Biochemist: What is the target, and which molecules are we comparing?
Target: MAGRYWEDWTVGDRIEHEIRRTVTETDNLLFSTITHNPQPLHLDAEAAAASEFGRVLVNGTFTFSLMVGLSVGDTTLGVLVANLGYDKLVMPAPVFIGDTMRASTEVAELRESRSRPTAGLVTFRHELHNQRDQLVCQCLRTALIQRRPA
Starting binder: SDAWEELLSLSGEEAQDFLEDLGYDPDDENLTTADAYGLVEDYLDENYDPDDEYIIDMFIFNGRVMNLRLYRRKS

Predicted starting complex, target first:
Amino acid sequence: MAGRYWEDWTVGDRIEHEIRRTVTETDNLLFSTITHNPQPLHLDAEAAAASEFGRVLVNGTFTFSLMVGLSVGDTTLGVLVANLGYDKLVMPAPVFIGDTMRASTEVAELRESRSRPTAGLVTFRHELHNQRDQLVCQCLRTALIQRRPA
Amino acid sequence: SDAWEELLSLSGEEAQDFLEDLGYDPDDENLTTADAYGLVEDYLDENYDPDDEYIIDMFIFNGRVMNLRLYRRKS
Repeated sequence: MAGRYWEDWTVGDRIEHEIRRTVTETDNLLFSTITHNPQPLHLDAEAAAASEFGRVLVNGTFTFSLMVGLSVGDTTLGVLVANLGYDKLVMPAPVFIGDTMRASTEVAELRESRSRPTAGLVTFRHELHNQRDQLVCQCLRTALIQRRPA
Repeated sequence: SDAWEELLSLSGEEAQDFLEDLGYDPDDENLTTADAYGLVEDYLDENYDPDDEYIIDMFIFNGRVMNLRLYRRKS
């Protein structure tokens, strides 16, 4: 099990997630299509070329999903009770096809759960950076995490 | 005990109003979803038996409270 029980986290813990991911045309096309997002900015190379970005802009919700997904194996896999929410989601820089993403996570807050004494809360600060070390996505994610079984 | 009793089930504007009445401020950059969870725990402590079991089923996205459901199972 790759996730950590609530007791195993300390505020300020930082993980640089091992898997890097190059965003492909297929990623952006497939994600946009299966989620029914028809924006020409993501799907029409001629429209995107005329835009302020100058080329196809990767769907921001893909970027957000990738950031969280790259973190799962090192954080919550197998111990997640629930995701309670996301705060301060921002995408400060665009993502383009061919960009290589790396994710990192820092523990911003720990809280006991009085209502669920077998679990506790962890607030993760997730970040995604491209190959030029530009921040492309960031959020706070609050998760209810199992405590170590008795 | 095998049965969970639904104490509250709110969504959208009603869930938002309820949580804000408890002290949640979506514009306060110092308040997180974890803080909101704590406000609901305070509500439970003030209104129900602390020896019972509770589930707080809530989801907040960028200050928007999407749902708030509370369940109890008596000890």

Structural biologist: The target is a dehydratase from *Sphingomonas*, and the sequence shown may be only one domain of it. Enzymes of this kind remove water from their substrates. The binder is a 75-residue minibinder. Its structures are computed, not measured, and so is every judgement of whether a substitution helps, harms or leaves binding alone.

Biochemist: What does the site look like?

Structural biologist: It is mostly strands. On the target, Leu84, Leu121 and Thr142 offer greasy or mild surface, Arg111, Arg114 and Arg116 bring positive charge, and Glu109 is a lone acid. The binder lays helix 2 and strand 2 across this. Its Ile60 pairs backbone to backbone with target Leu84 and Tyr86, while Glu41, Asp42 and Asp45 face Arg114.

Biochemist: The first step is I55D. Ile55 is on the binder's strand 2 and packs on target Arg116. Is complex formation favoured or disfavoured by this substitution?

Structural biologist: Favoured; the predicted gain is plain, and Asp55 joins the reference. It forms a salt bridge with Arg116, and neighbouring Glu53 now also bridges to Arg116 and packs on it and Pro117. Probably an acid simply suits this arginine better than a greasy side chain does.

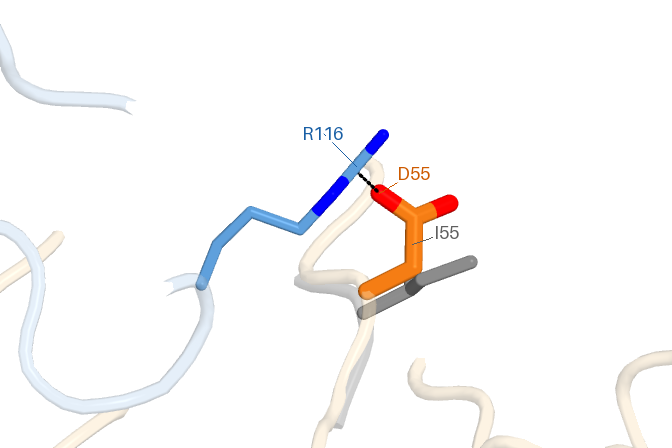
Close-up of I55D, with the old side chain in gray, the new one in orange and target Arg116 in blue. The close-ups each come from a single predicted structure, whose polar contacts are dashed; the text goes by what most predictions agree on, which may be fewer bonds.

Biochemist: Next is N62Y, in the loop after strand 2. Asn62 pairs backbone to backbone with target Tyr86, its side chain hydrogen-bonds to the backbone of Lys88 and Leu89, and it packs on Leu89. Would Tyr strengthen how the binder grips the target?

Structural biologist: No, the grip is predicted to be far weaker, so Asn62 stays. The model doesn't place the variant reliably, so its new contacts can't be read. A likely reason is size: Tyr is much bulkier than the compact, polar Asn.

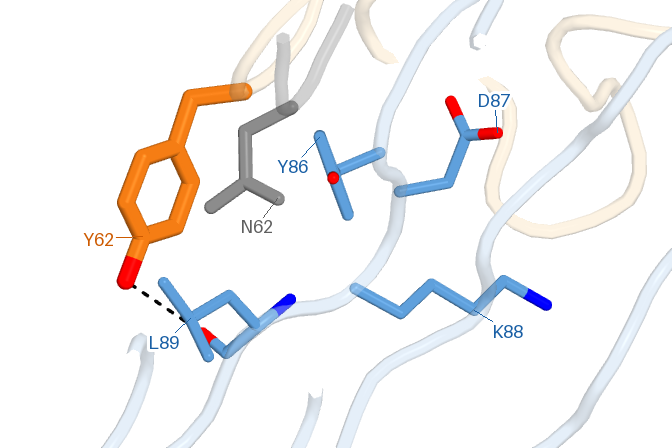
Close-up of N62Y beside target residues Tyr86, Asp87, Lys88 and Leu89.

Biochemist: Consider Y54F on strand 2. Tyr54 pairs through its backbone with target Ser115 and packs on it. Statement: losing the hydroxyl would impair recognition of the target. True?

Structural biologist: Not true; predicted recognition stays steady, and the reference keeps Tyr54. Phe54 retains both the backbone pairing and the packing. The one change is that binder Arg73 no longer sits near Arg116, a like-charge contact. The hydroxyl seems to matter little, as the ring is still there.

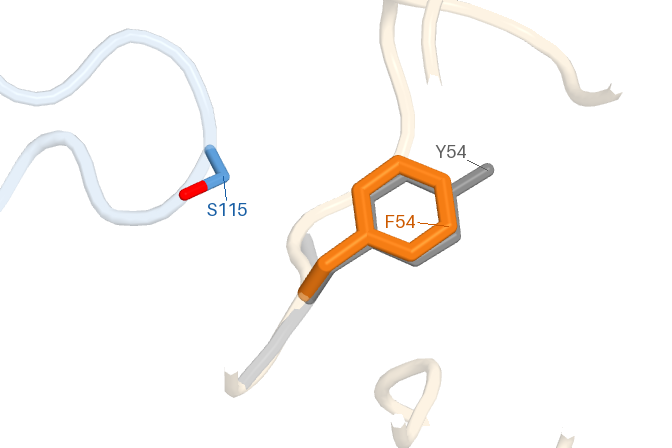
Close-up of Y54F beside target Ser115.

Biochemist: Then E29D, in the loop before helix 2. Glu29 touches the target through its backbone, which hydrogen-bonds to Lys88. Does the shorter acid favour or disfavour complex formation?

Structural biologist: Neither; formation is predicted to be about the same, and Glu29 remains. Asp29 makes the same backbone hydrogen bond to Lys88. That fits a position where the backbone does the work and the charge is unchanged.

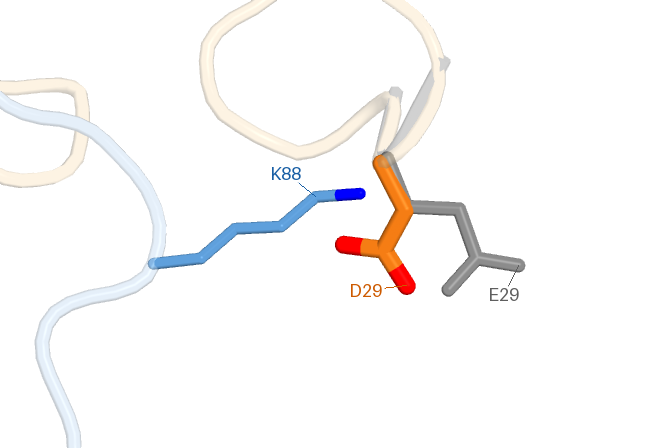
Close-up of E29D beside target Lys88.

Biochemist: Now A34I, on helix 2. Ala34 only grazes target Glu109, Arg111, Leu121, Thr123 and Thr142. Would a larger greasy side chain strengthen the grip?

Structural biologist: Yes, predicted binding is plainly stronger, and Ile34 joins Asp55 in the reference. Ile34 packs properly on Glu109, Arg111, Leu121 and Thr142. Thr32 also gains packing on Asp87, while Gly38 loses its backbone hydrogen bond to Arg114. The likely benefit is greasy bulk where Ala left the surface thinly covered.

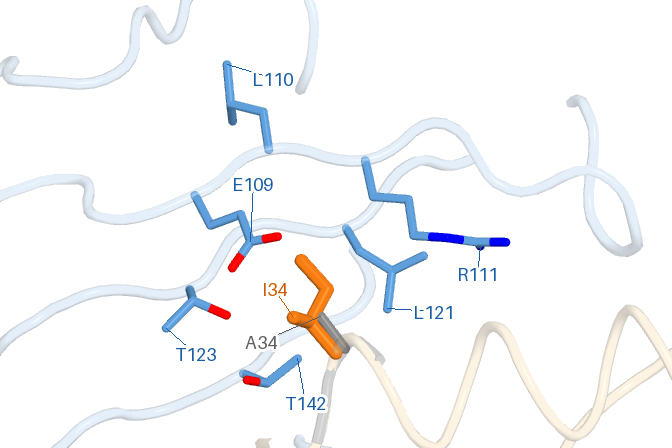
Close-up of A34I beside target residues Glu109, Leu110, Arg111, Leu121, Thr123 and Thr142.

Biochemist: With Glu109 so close, I34K is tempting. It would give up the packing on Glu109, Arg111, Leu121 and Thr142 that we have just described. Statement: this substitution would impair recognition. True?

Structural biologist: True, recognition is predicted to be impaired, and Ile34 stays. Lys34 does form a salt bridge with Glu109 and packs on it, but the contacts with Arg111, Leu121 and Thr142 disappear. The new charge pair probably doesn't repay the lost greasy packing.

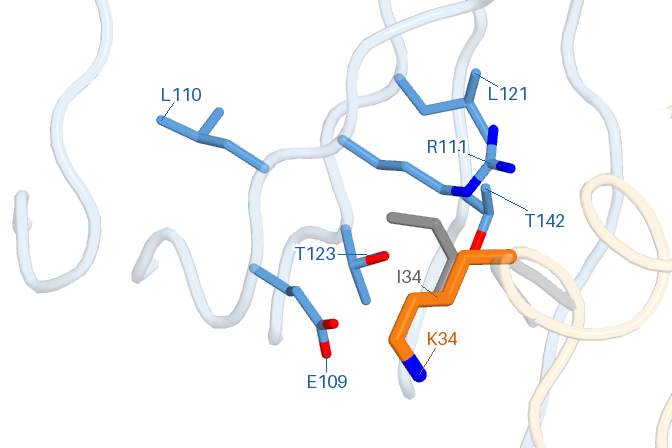
Close-up of I34K beside target residues Glu109, Leu110, Arg111, Leu121, Thr123 and Thr142.

Biochemist: One helical turn on is G38V. Gly38 has only slight contact with target Arg111 and Arg114. Is complex formation favoured or disfavoured by Val?

Structural biologist: Disfavoured, by a plain predicted margin, so Gly38 stays. Val38 packs on Arg111 and its backbone hydrogen-bonds to Arg114. Meanwhile, Ile34 loses its packing on Thr142 and Glu41 its packing on Ser113. The added bulk may be crowding its neighbours.

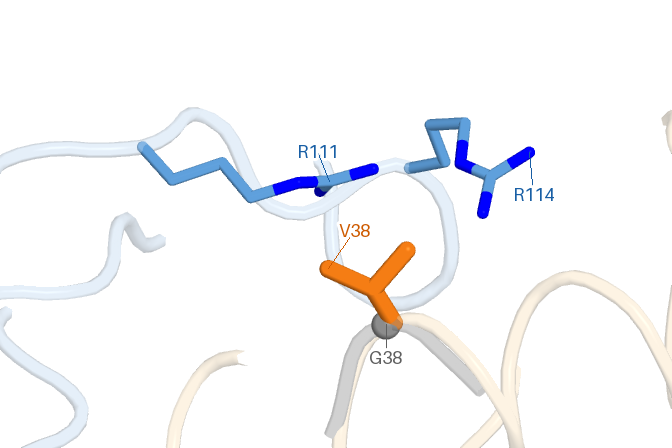
Close-up of G38V beside target Arg111 and Arg114.

Biochemist: On strand 2, I56L swaps one greasy residue for another of the same size. Ile56 lightly touches target Leu84 and Ser115. Would Leu strengthen the grip?

Structural biologist: No, it is predicted to weaken it, and Ile56 is kept. Leu56 only brushes Ser115. Phe59 gains packing on Asn83, but Glu53 loses its salt bridge to Arg116 and its packing on Arg116 and Pro117. The different branching may disturb the strand around it.

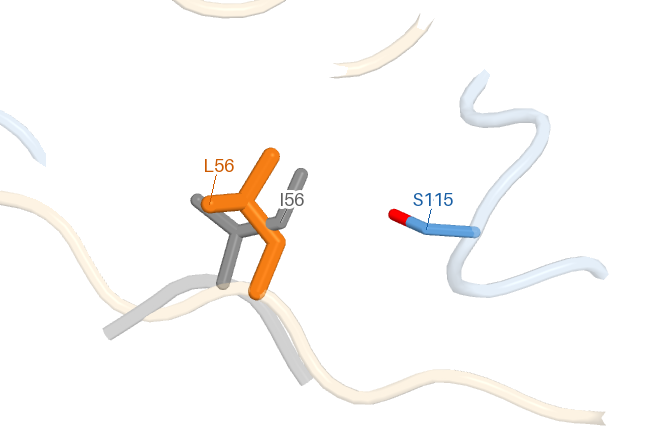
Close-up of I56L beside target Ser115.

Biochemist: D35E, on helix 2, keeps the charge and lengthens the side chain. Asp35 sits near target Glu109, a like-charge neighbour. Statement: this substitution would impair recognition. True?

Structural biologist: True, and the predicted loss is large; Asp35 remains. Glu35 is still close to Glu109. Around it, Glu29 loses its backbone hydrogen bond to Lys88, and Thr33 its packing on Leu84. Thr32 leaves Asp87 for Glu109, and Ile34 reaches Val122. The longer acid may shift the start of the helix, though the contacts don't prove it.

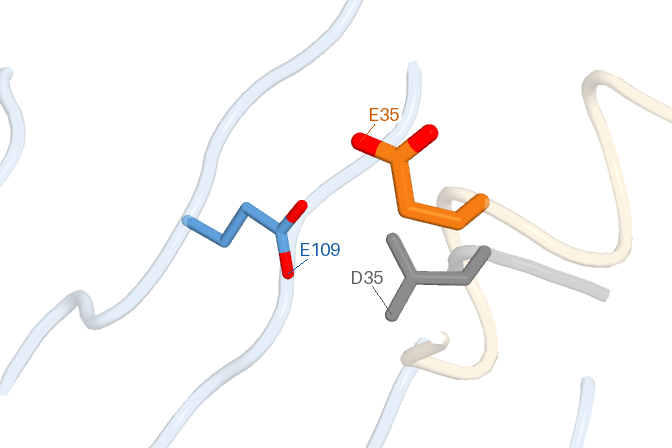
Close-up of D35E beside target Glu109.

Biochemist: E41N is also on helix 2. Glu41 has salt bridges to target Arg111 and Arg114, hydrogen bonds to Ser113 and Ser115 and to the backbone of Arg114 and Ser115, and packing on Ser113, Arg114 and Ser115. Does Asn favour or disfavour complex formation?

Structural biologist: Disfavoured, plainly, in the prediction, so Glu41 stays. Asn41 keeps hydrogen bonds only to Ser115, side chain and backbone. Ile34 gains a backbone hydrogen bond to Arg111 and Asp35 a salt bridge to it, but these don't make up the difference. The missing negative charge is the likely cost.

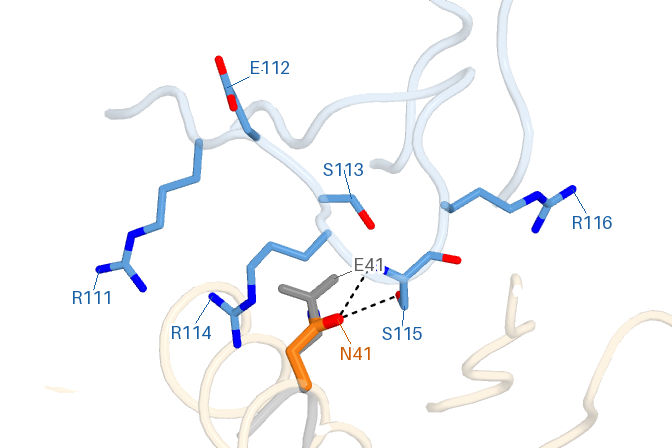
Close-up of E41N beside target residues Arg111, Glu112, Ser113, Arg114, Ser115 and Arg116.

Biochemist: What about I60F, in the middle of strand 2? Ile60 pairs backbone to backbone with target Leu84 and Tyr86. Would an aromatic ring there strengthen the grip?

Structural biologist: No, the grip is predicted to be much weaker, and Ile60 stays. Phe60 keeps the same backbone pairing. The losses are elsewhere: Glu29 no longer hydrogen-bonds to Lys88, Thr33 no longer packs on Leu84, and Thr32 moves from Asp87 to Glu109. Ile34 gains contact with Val122. The larger ring may push on the binder's own packing, but that is only an inference.

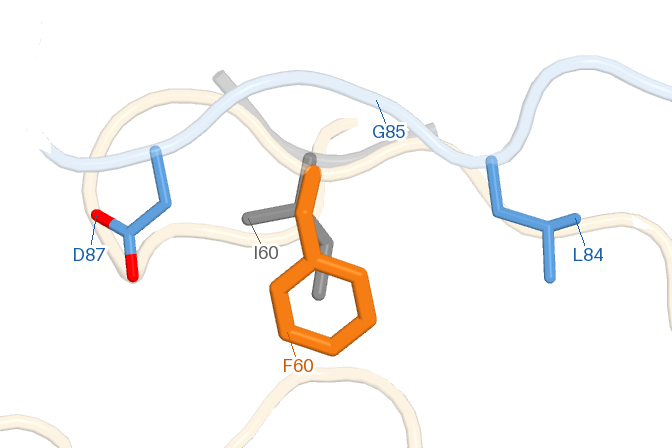
Close-up of I60F beside target residues Leu84, Gly85 and Asp87.

Biochemist: L44E puts an acid on helix 2, where Leu44 hardly meets target Ser115. Statement: with arginines nearby, this substitution would impair recognition. True?

Structural biologist: True, with a large predicted loss, so Leu44 stays. Glu44 hydrogen-bonds to Ser115, Ile56 packs on Ser115 and Met58 on Leu84, while Tyr37 loses its hydrogen bond to Ser115. Those contacts don't explain so large a drop. Perhaps Leu44 serves the binder's own greasy interior, where a charge is unwelcome.

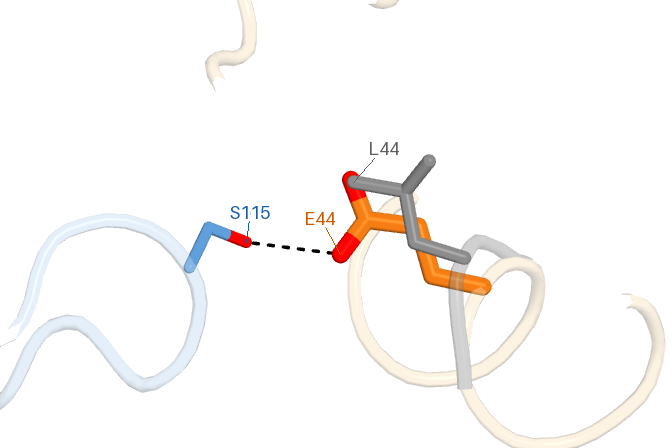
Close-up of L44E beside target Ser115.

Biochemist: Y37N, on the same helix, removes a ring. Tyr37 packs on target Leu84, Ser113 and Leu121 and hydrogen-bonds to Ser113 and Ser115. Is complex formation favoured or disfavoured?

Structural biologist: Disfavoured, by a plain predicted margin; Tyr37 stays. Asn37 packs only on Leu121. Glu41 also loses its contacts with Ser113 and its side-chain hydrogen bond to Ser115, though Gly38 regains a backbone hydrogen bond to Arg114 and Ile56 packs on Ser115. Asn is probably too small to cover what the ring covered.

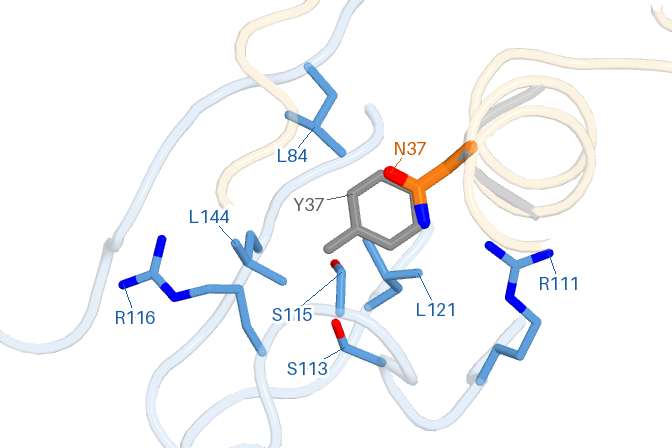
Close-up of Y37N beside target residues Leu84, Arg111, Ser113, Ser115, Arg116, Leu121 and Leu144.

Biochemist: Back to Glu41, with its bridges to target Arg111 and Arg114 and its hydrogen bonds around Ser113 and Ser115. Would E41T strengthen the grip?

Structural biologist: No, it is predicted to weaken it greatly, so Glu41 stays again. Thr41 merely packs on Arg114. Ile34 and Asp35 pick up Arg111, as they do with Asn41, while Glu53 loses its packing on Arg116. Thr, like Asn, lacks the charge, and it also keeps none of the hydrogen bonds.

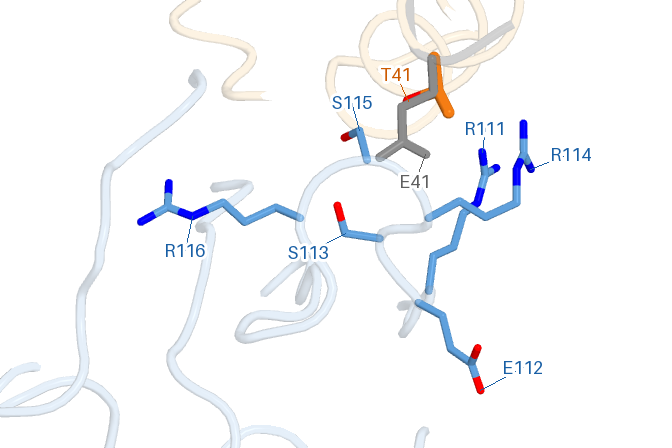
Close-up of E41T beside target residues Arg111, Glu112, Ser113, Arg114, Ser115 and Arg116.

Biochemist: D45P is further along helix 2, where Asp45 forms a salt bridge with target Arg114. Statement: this substitution would impair recognition. True?

Structural biologist: True, recognition is predicted to be plainly impaired, and Asp45 stays. Pro45 has no lasting contact with the target, and Glu53 loses Arg116 and Pro117. The lost charge is a likely factor, but proline also fits poorly inside helices, and this step can't separate the two.

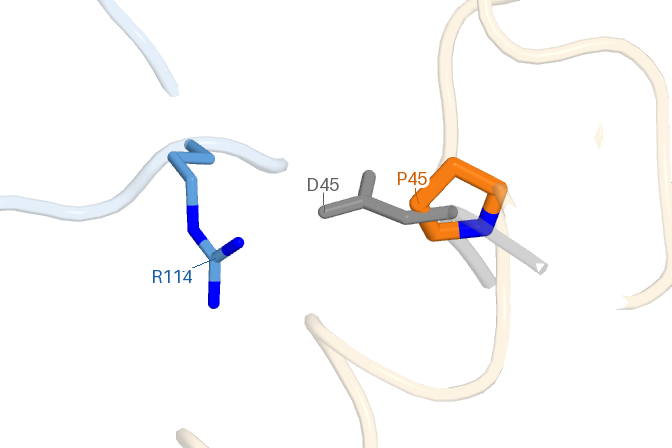
Close-up of D45P beside target Arg114.

Biochemist: E53R reverses a charge on strand 2. Glu53 bridges to target Arg116 and packs on Arg116 and Pro117. Does Arg favour or disfavour complex formation?

Structural biologist: Disfavoured, plainly, in the prediction; Glu53 stays. Arg53 holds no lasting contact with the target, and Tyr54 loses its packing on Ser115, although Asn62 gains some on Leu89. Repulsion between Arg53 and Arg116 is the probable reason.

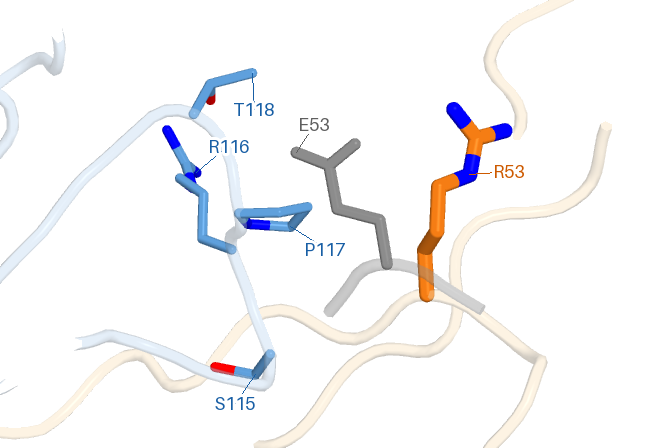
Close-up of E53R beside target residues Ser115, Arg116, Pro117 and Thr118.

Biochemist: I56N returns to Ile56, with its light touch on target Leu84 and Ser115. Would a polar side chain strengthen the grip there?

Structural biologist: No, the predicted grip is far weaker, and Ile56 stays. The model gives no dependable placement, so no new contacts can be described. Asn gives up the greasy character that Leu at least preserves, which may be why this loss is the larger one.

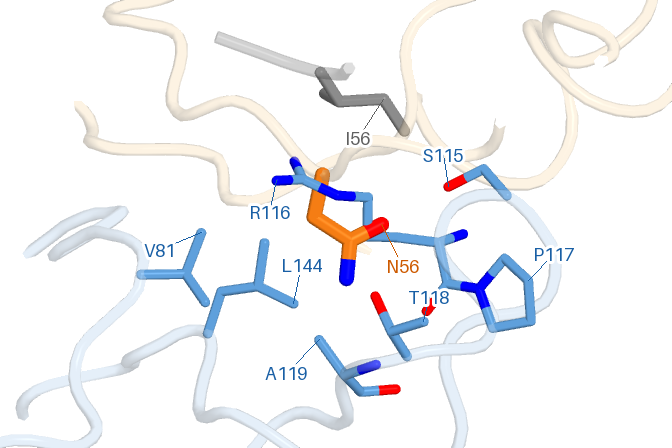
Close-up of I56N, laid onto the earlier design's pose, beside target residues Val81, Ser115, Arg116, Pro117, Thr118, Ala119 and Leu144.

Biochemist: And Y54R? Tyr54 pairs through its backbone with target Ser115 and packs on it. Statement: this substitution would impair recognition. True?

Structural biologist: True, and the predicted loss is large, so Tyr54 stays. Again the variant's position is too uncertain to read contacts from. Since Phe54 is tolerated, the missing aromatic ring is a reasonable suspect.

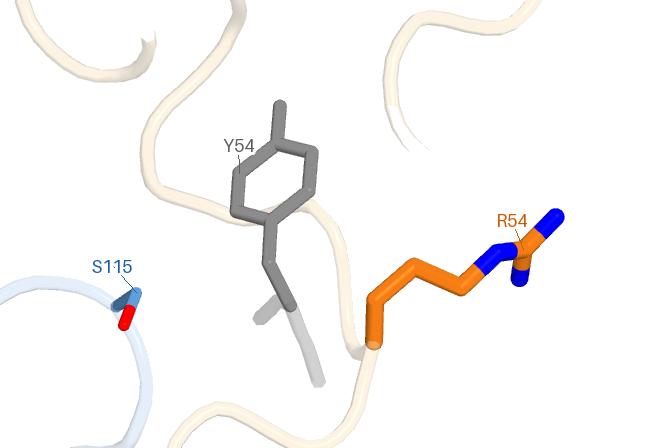
Close-up of Y54R, laid onto the earlier design's pose, beside target Ser115.

Biochemist: So which design stands as the overall best?

Structural biologist: The one carrying I55D and A34I, predicted to bind far better than the starting binder.
Final binder: SDAWEELLSLSGEEAQDFLEDLGYDPDDENLTTIDAYGLVEDYLDENYDPDDEYDIDMFIFNGRVMNLRLYRRKS

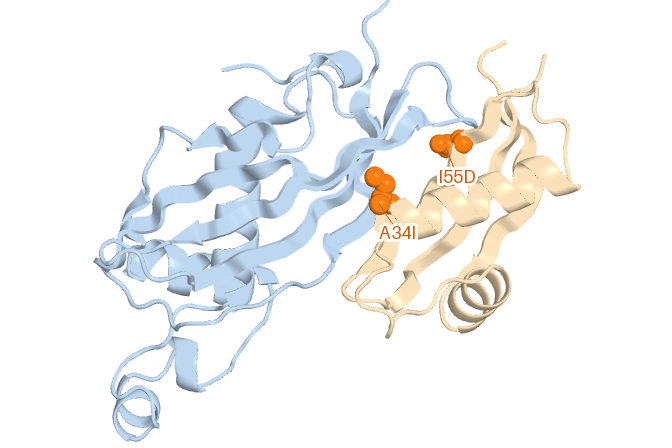
The whole final complex, with the target in pale blue, the binder in pale orange and the side chains that differ from the start as orange spheres.

Biochemist: What does this target want from a binder?

Structural biologist: The predictions favour acids facing its arginines. Glu41 serves Arg111 and Arg114, and both uncharged replacements lose. Glu53 and Asp55 serve Arg116. Asp45 faces Arg114, though proline is the only replacement tried there.

Biochemist: And away from the charges?

Structural biologist: Position 34 wants greasy bulk against Leu121 and Thr142; Ile is preferred to both Ala and Lys. Position 37 favours the broad, hydrogen-bonding Tyr over Asn. Position 54 appears to need a ring, with or without its hydroxyl. On strand 2 and in the loop after it, Ile60 and Asn62 pair with the target's backbone, and the larger side chains tried there lose heavily.

Biochemist: What should a designer avoid?

Structural biologist: Positive charge beside Arg116, extra bulk at Gly38, and polar or charged replacements for Ile56 and Leu44, even though those two barely touch the target. Even mild swaps can cost: Leu at 56 and Glu at 35 both lose, for reasons the contacts only hint at. By contrast, Glu29 tolerates Asp, as its contact comes from the backbone. All of this is what the predictions favour; whether any of these designs really binds is unknown.